# Side chains at the interface of a minibinder and tRNA-specific adenosine deaminase

The target is bacterial tRNA-specific adenosine deaminase.

Target sequence: MTAQSFMDLALKQAEIAALSGEVPIGCVVVHDGAVIAQAANRTLIDRDPTAHAEMVALREAAQKLGRERLTDCDLYVTLEPCTMCAGAISYARIRRLYYGALDPKGGAVDSGVRFFNSPTCHHTPDVYPAVGEDKAGTLLRDFFKARR

Starting binder sequence: DLIKEFMDFFQKEAFQAENAEEGIELLDAYVKDKVENSDASEETMRRMLRMAEMTRIILETKKKMENQ

Structure prediction before any mutation:
């Protein structure tokens, strides 16, 4: 499976999120070539402001593997992680981070605070931006345009 | 709420099945049950069915990965 193939699965999660009324963000976690966790954004459904797709998927991956250190896992998310999620990705010790669209307002990897460059960041994944960016960006713009 | 119930079902049951084929079987049974027994509006049912279609694509892709 290629990085684009796993991102396509995350994009399907984002589409499902949009249909459910959530911000259209999807995430998958991959271990040994298999998708072991997946999530869409669930902040409204769960009434939990921290229930971003990455947070839900990281928790599921940890439960599935029975450990908190995800050093051999790759994470694919359709939108650039915010500060909270970048921190969680670092704490989980994710090996590779693939993200789709840039988020100039809320992103914290290549935008904003650039958390992985912070002196308090003790683990930095290898970062691969702009995977499936056209689809991810279009989905987000359409979602926010429809909701004003 | 049918939409929340569907999201919980996919997250906690269909995707967590022993393998993707079992997940697909769970999904198909879930959809049949909701179509036959839910009192949700036609609009809400159509939304759930579109979500189910996308969920099936995810599980079929996972099945192909498992069979490689």
């Amino acid at each position: 499976m290629t990085a684009q193939s796993f991102m396509d699965l995350a994009l399907k999660q984002a589409e499902i999120a949009a249909l459910s009324g959530e911000v259209p963000i999807g995430c998958v976690v991959v271990h040994d070539g298999a998708v072991i966790a997946q999530a869409a954004n669930r902040t409204l459904i769960d009434r939990d402001p921290t229930a971003h797709a990455e947070m839900v998927a990281l928790r599921e991956a940890a439960q599935k593997l029975g450990r908190e250190r995800l050093t051999d896992c790759d994470l694919y998310v359709t939108l650039e992680p915010c500060t909270m999620c970048a921190g969680a990705i670092s704490y989980a010790r994710i090996r590779r981070l693939y993200y789709g669209a840039l988020d100039p307002k809320g992103g914290a990897v290549d935008s904003g605070v650039r958390f992985f460059n912070s002196p308090t960041c003790h683990h930095t994944p290898d970062v691969y931006p702009a995977v499936g960016e056209d689809k991810a960006g279009t989905l987000l713009r359409d979602f926010f345009k429809a909701r004003r | 709420d049918l939409i929340k119930e569907f999201m919980d079902f996919f997250q906690k049951e269909a995707f967590q099945a022993e393998n993707a084929e079992e997940g697909i079987e769970l999904l198909d049974a879930y959809v049949k049950d909701k179509v036959e027994n839910s009192d949700a509006s036609e609009e809400t049912m159509r939304r759930m069915l579109r979500m189910a279609e996308m969920t099936r694509i995810i599980l079929e892709t996972k099945k192909k990965m498992e069979n490689q």

All structures and mutation effects described here are computed predictions, not measurements.

## Helix 1 and the target's strand residues

Would Phe15Ser, in the binder's helix 1, be predicted to mature affinity?

Result: No, it erodes predicted affinity, so the starting binder remains the parent sequence, the best design so far. Phe15 rests against target Val35, Ile36, Ala37 and Gln38, whereas the serine mutant cannot be placed reliably on the target. A small polar side chain probably covers this largely nonpolar patch poorly.

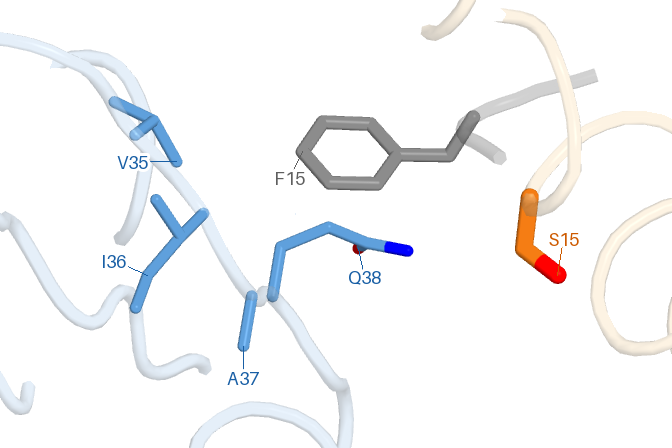
Phe15Ser laid onto the parent's pose, with the old side chain gray, the new one orange, and target Val35, Ile36, Ala37 and Gln38 blue. Only one of the repeated predictions is pictured each time, with dashes for its possible hydrogen bonds; the text follows the consensus of the predictions, so the two can differ.

True or false: Phe15Leu would boost the binder's predicted affinity.

Result: True, predicted affinity goes up, and Leu15 joins the parent sequence. Leucine touches only target Gln38. Elsewhere, binder Phe10 shifts from target Gln38 to Ile16, binder Ile57 meets target Lys12, and binder Met7 gains a backbone hydrogen bond to target Arg42. A smaller side chain that is still hydrophobic may let the binder settle more snugly.

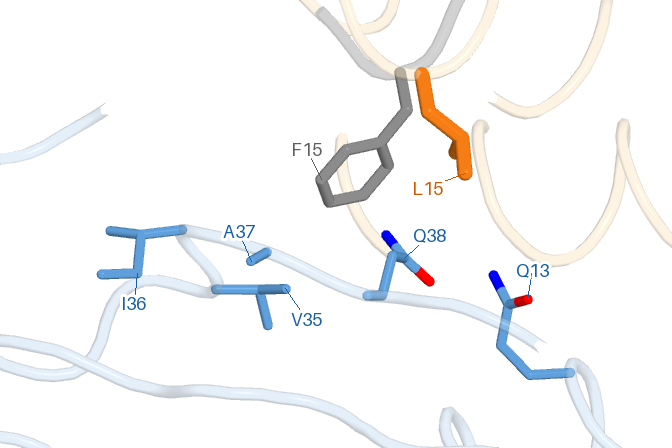
Phe15Leu with target Gln13, Val35, Ile36, Ala37 and Gln38.

## The end of helix 3 and the middle of helix 1

Does Met65Trp cost us anything in predicted binding?

Result: Yes, a great deal of predicted binding is lost, and Met65 stays. Near the end of helix 3, this methionine nestles against target Met1, Phe6 and Leu9. The mutant has no dependable bound arrangement, perhaps because tryptophan's rigid rings are too bulky for the site.

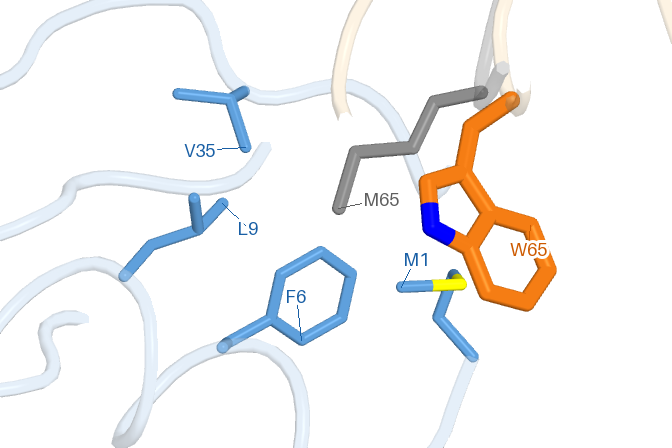
Met65Trp laid onto the parent's pose, with target Met1, Phe6, Leu9 and Val35.

Would Asp8Gln be expected to mature affinity?

Result: No, it sharply erodes computed affinity, so Asp8 is kept. This helix 1 aspartate forms a salt bridge with target Arg42, although it also lies near the like charge of target Asp46. With neutral glutamine, the binder's placement becomes uncertain, suggesting that the attraction outweighs the repulsion.

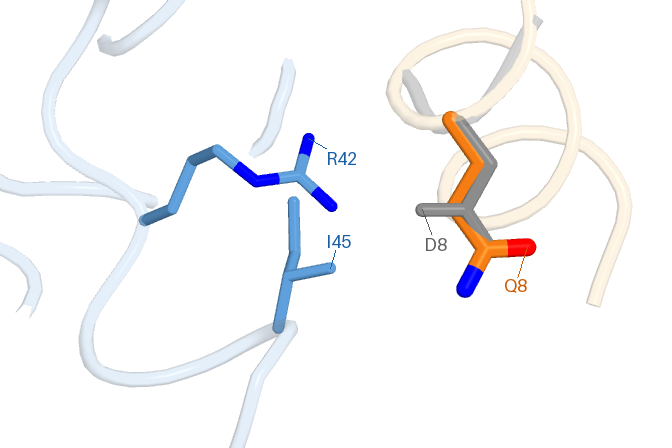
Asp8Gln overlaid on the parent's pose, beside target Arg42 and Ile45.

True or false: Met7Gln would raise modelled affinity.

Result: False; modelled affinity falls steeply, and the parent sequence is unchanged. From helix 1, Met7 lies against target Ile16, Ser20 and Ile45 and makes a backbone hydrogen bond to Arg42. The mutant finds no convincing fit. Glutamine is similar in length, so its polarity is the likely problem between the target's isoleucines.

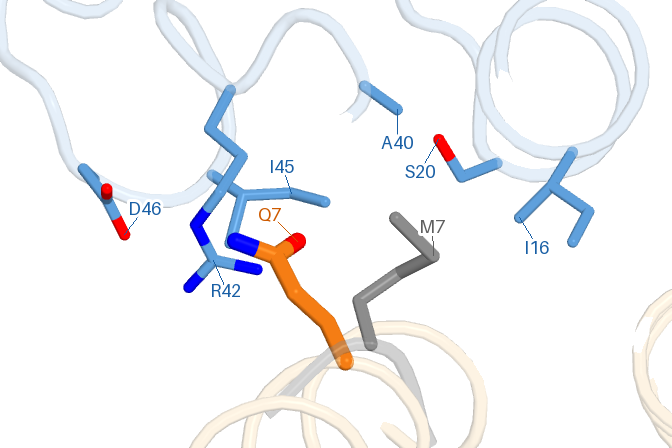
Met7Gln laid onto the parent's pose, with target Ile16, Ser20, Ala40, Arg42, Ile45 and Asp46.

## Along helix 3

Does Met54Leu sacrifice any predicted binding?

Result: No, it brings a large gain in predicted binding, and Leu54 is carried forward. Met54 contacts Lys12, Glu15 and Ile16 on a target helix; leucine keeps Glu15 and Ile16. Meanwhile, binder Gln11 gains contact with target Arg42, and binder Met65 loses target Leu9. The contacts alone do not explain so large a gain, though the shorter, less flexible leucine may fit this surface more readily.

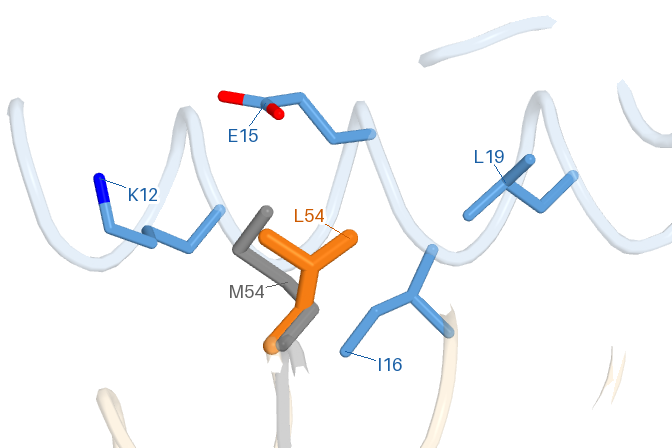
Met54Leu with target Lys12, Glu15, Ile16 and Leu19.

Would Leu54Phe count as an affinity-maturing mutation in the predictions?

Result: No, it erodes predicted affinity, and Leu54 remains. Phenylalanine keeps leucine's contacts with target Glu15 and Ile16 and adds Lys12 and Leu19. Touching more residues need not mean fitting better, and the ring may crowd the space between the helices.

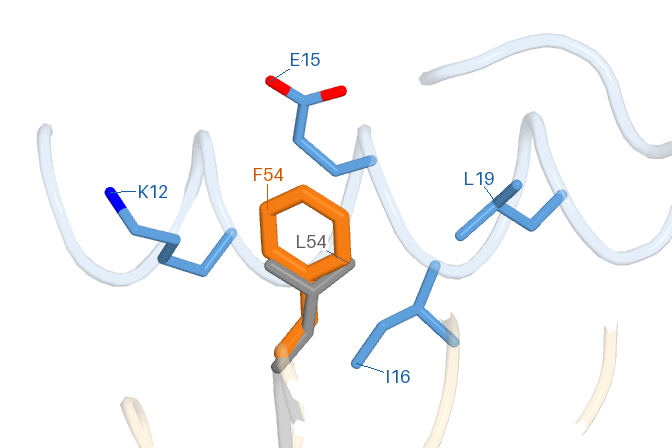
Leu54Phe beside target Lys12, Glu15, Ile16 and Leu19.

True or false: Ile57Glu would boost computed affinity.

Result: True, computed affinity rises, and Glu57 enters the parent sequence. Isoleucine simply leans on target Lys12. Glutamate preserves that contact and adds a salt bridge to the lysine's positive tip, which probably accounts for the gain.

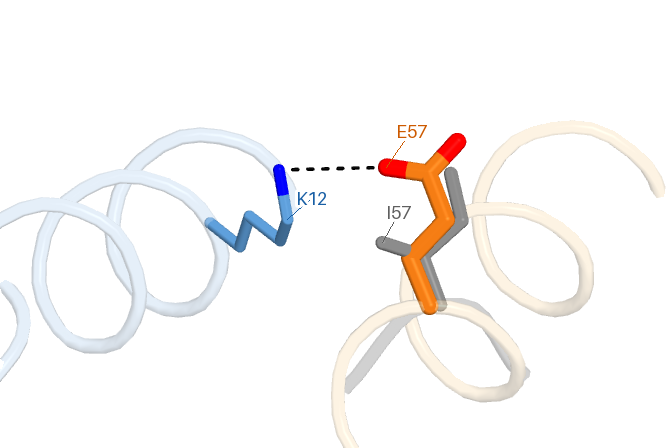
Ile57Glu with target Lys12.

Does Glu57Lys cost us anything in modelled binding?

Result: Yes, modelled binding weakens, so Glu57 stays. The new lysine still touches target Lys12, but the salt bridge is gone. Together with the isoleucine comparison, this suggests that negative charge here offers something that contact alone does not.

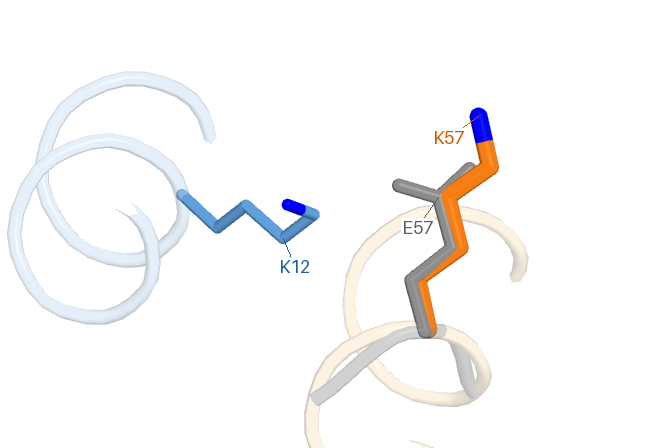
Glu57Lys beside target Lys12.

Would Lys62Tyr be predicted to mature affinity?

Result: No, predicted affinity stays about flat, and Lys62 is retained. The lysine only grazes target Val35 and Gln38. Tyrosine lies against both, reaches target Leu9 and hydrogen bonds to Gln38, while binder Met65 loses contact with target Phe6. That loss may offset the new interactions.

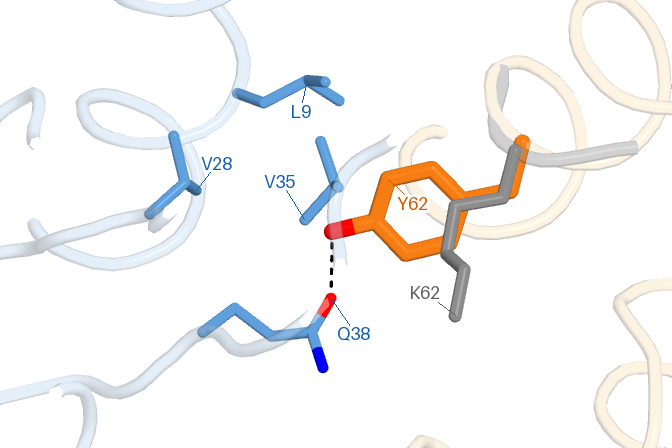
Lys62Tyr with target Leu9, Val28, Val35 and Gln38.

True or false: Met65Ile would increase the expected affinity.

Result: False; expected affinity stays roughly level, and the parent sequence keeps Met65. Methionine now contacts target Met1, Phe6 and Val35, while isoleucine reaches only Met1. This position appears to tolerate a compact hydrophobic residue with fewer contacts far better than it tolerates tryptophan's bulk.

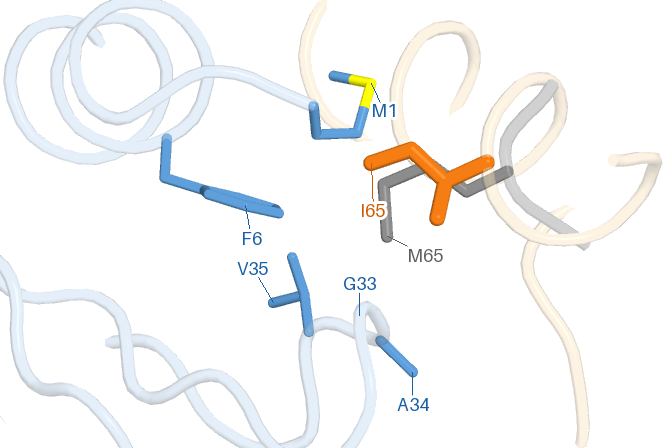
Met65Ile with target Met1, Phe6, Gly33, Ala34 and Val35.

## The early turns of helix 1

Does Phe10Lys give up any predicted binding?

Result: No, it gains predicted binding, and Lys10 joins the parent sequence. Phe10 sits against target Gln13 and Ile16. Lysine keeps the Ile16 contact and hydrogen bonds to Gln13, while binder Met51 also comes to touch target Ile16. A hydrocarbon stem with a polar tip plausibly suits this mixed surface better than an aromatic ring does.

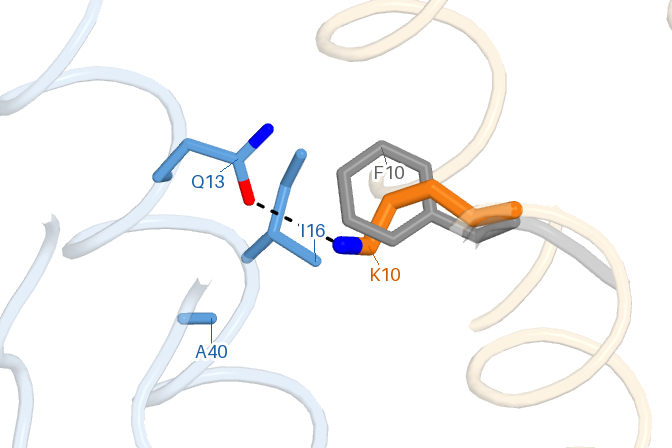
Phe10Lys with target Gln13, Ile16 and Ala40.

Would Lys4Met be expected to act as an affinity-maturing mutation?

Result: No, it severely erodes modelled affinity, so Lys4 stays. Lysine rests on target Ile45, whereas methionine makes no lasting contact with the target. The binder's Lys12 also ceases to lie near the like charge of target Arg42, but any relief is evidently insufficient. Losing Ile45 may contribute, though the contacts do not fully explain the size of the drop.

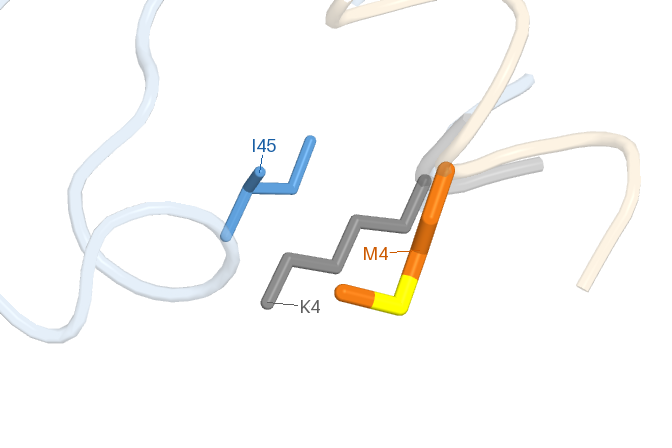
Lys4Met beside target Ile45.

## The middle of helix 3

True or false: Leu54Phe would boost predicted affinity now that the parent sequence carries Lys10 and Glu57.

Result: False; predicted affinity goes down again, and Leu54 is kept. As before, the ring reaches target Lys12 and Leu19 in addition to Glu15 and Ile16. The same outcome in both backgrounds points to a local problem of size or shape.

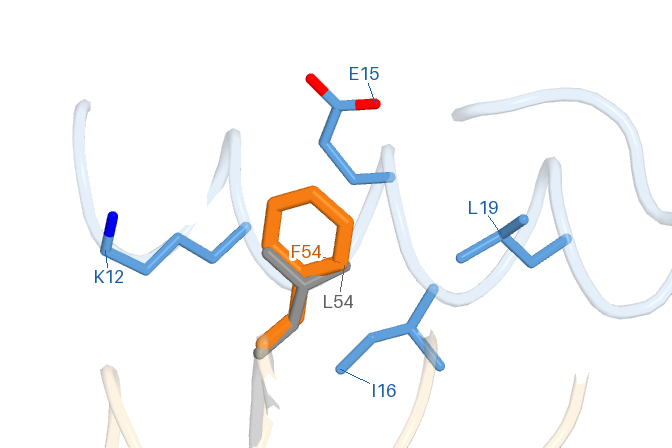
Leu54Phe with target Lys12, Glu15, Ile16 and Leu19.

Does Glu57Asp cost us anything in computed binding?

Result: No appreciable cost; computed binding holds, and Glu57 remains in the parent sequence. Aspartate, like glutamate, touches target Lys12 and forms a salt bridge with it. Charge seems to matter more here than side chain length.

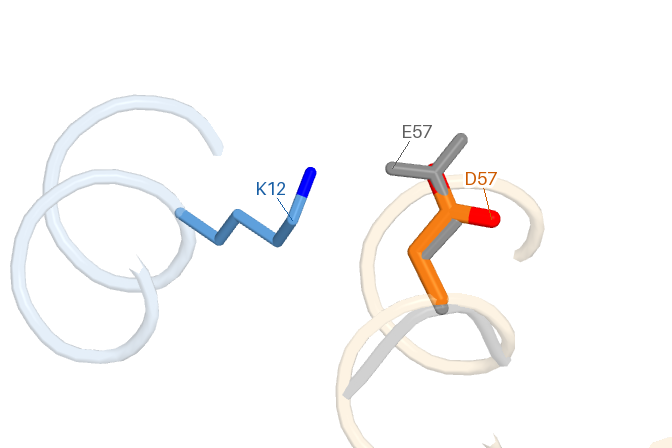
Glu57Asp with target Lys12.

Would Ile58Glu be predicted to mature affinity?

Result: No, it greatly erodes predicted affinity, and Ile58 stays. Isoleucine fits against target Leu9, Lys12 and Gln13. Glutamate trades Lys12 for target Gln38 and hydrogen bonds to both glutamines. Binder Gln11 also gains packing against target Glu60, and binder Met65 exchanges target Val35 for Leu9. The new hydrogen bonds probably cannot repay the cost of drawing a charged group out of water to sit beside a leucine.

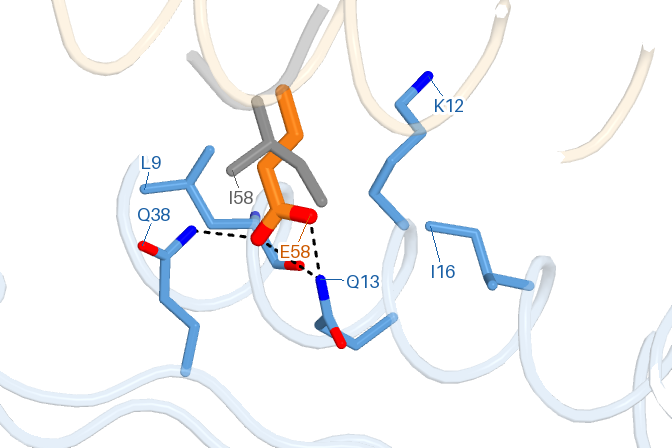
Ile58Glu with target Leu9, Lys12, Gln13, Ile16 and Gln38.

## The whole interface

The best design overall carries Phe10Lys, Phe15Leu, Met54Leu and Ile57Glu. It ranks far above the starting binder in predicted binding, and its interface is modelled with confidence.

Final binder sequence: DLIKEFMDFKQKEALQAENAEEGIELLDAYVKDKVENSDASEETMRRMLRMAELTREILETKKKMENQ

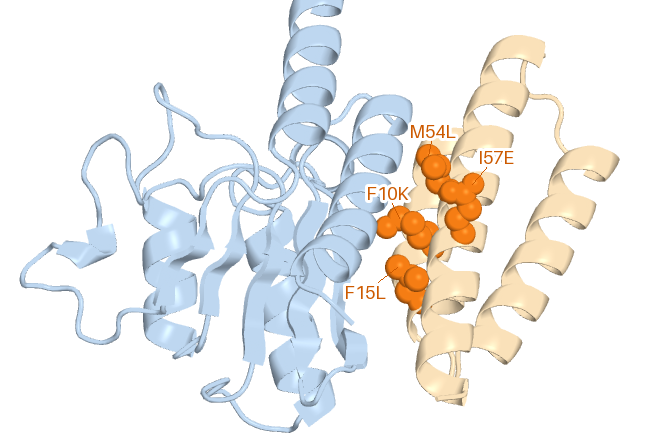
The final complex, with the target pale blue, the binder pale orange, and the side chains that differ from the start as orange spheres.

The predictions favor an interface shared between binder helices 1 and 3. On helix 1, they favor hydrophobic Met7 against target Ile16 and Ile45, acidic Asp8 paired with target Arg42, and Lys4 on target Ile45. Lysine suits position 10, where it both packs and hydrogen bonds, and a medium-sized hydrophobic leucine suits position 15 beside target Gln38.

On helix 3, they favor aliphatic Leu54 and Ile58 against the target helix, along with either acidic residue at position 57 to pair with target Lys12. Position 65 accepts methionine or isoleucine, and position 62 accepts lysine or tyrosine.

The predictions argue against polar replacements at binder positions 7, 15 and 58, aromatic bulk at 15, 54 and 65, methionine at 4, and loss of negative charge at 8 or 57. Throughout, they reward matching a side chain's size and chemistry to its patch of the target more consistently than they reward adding contacts.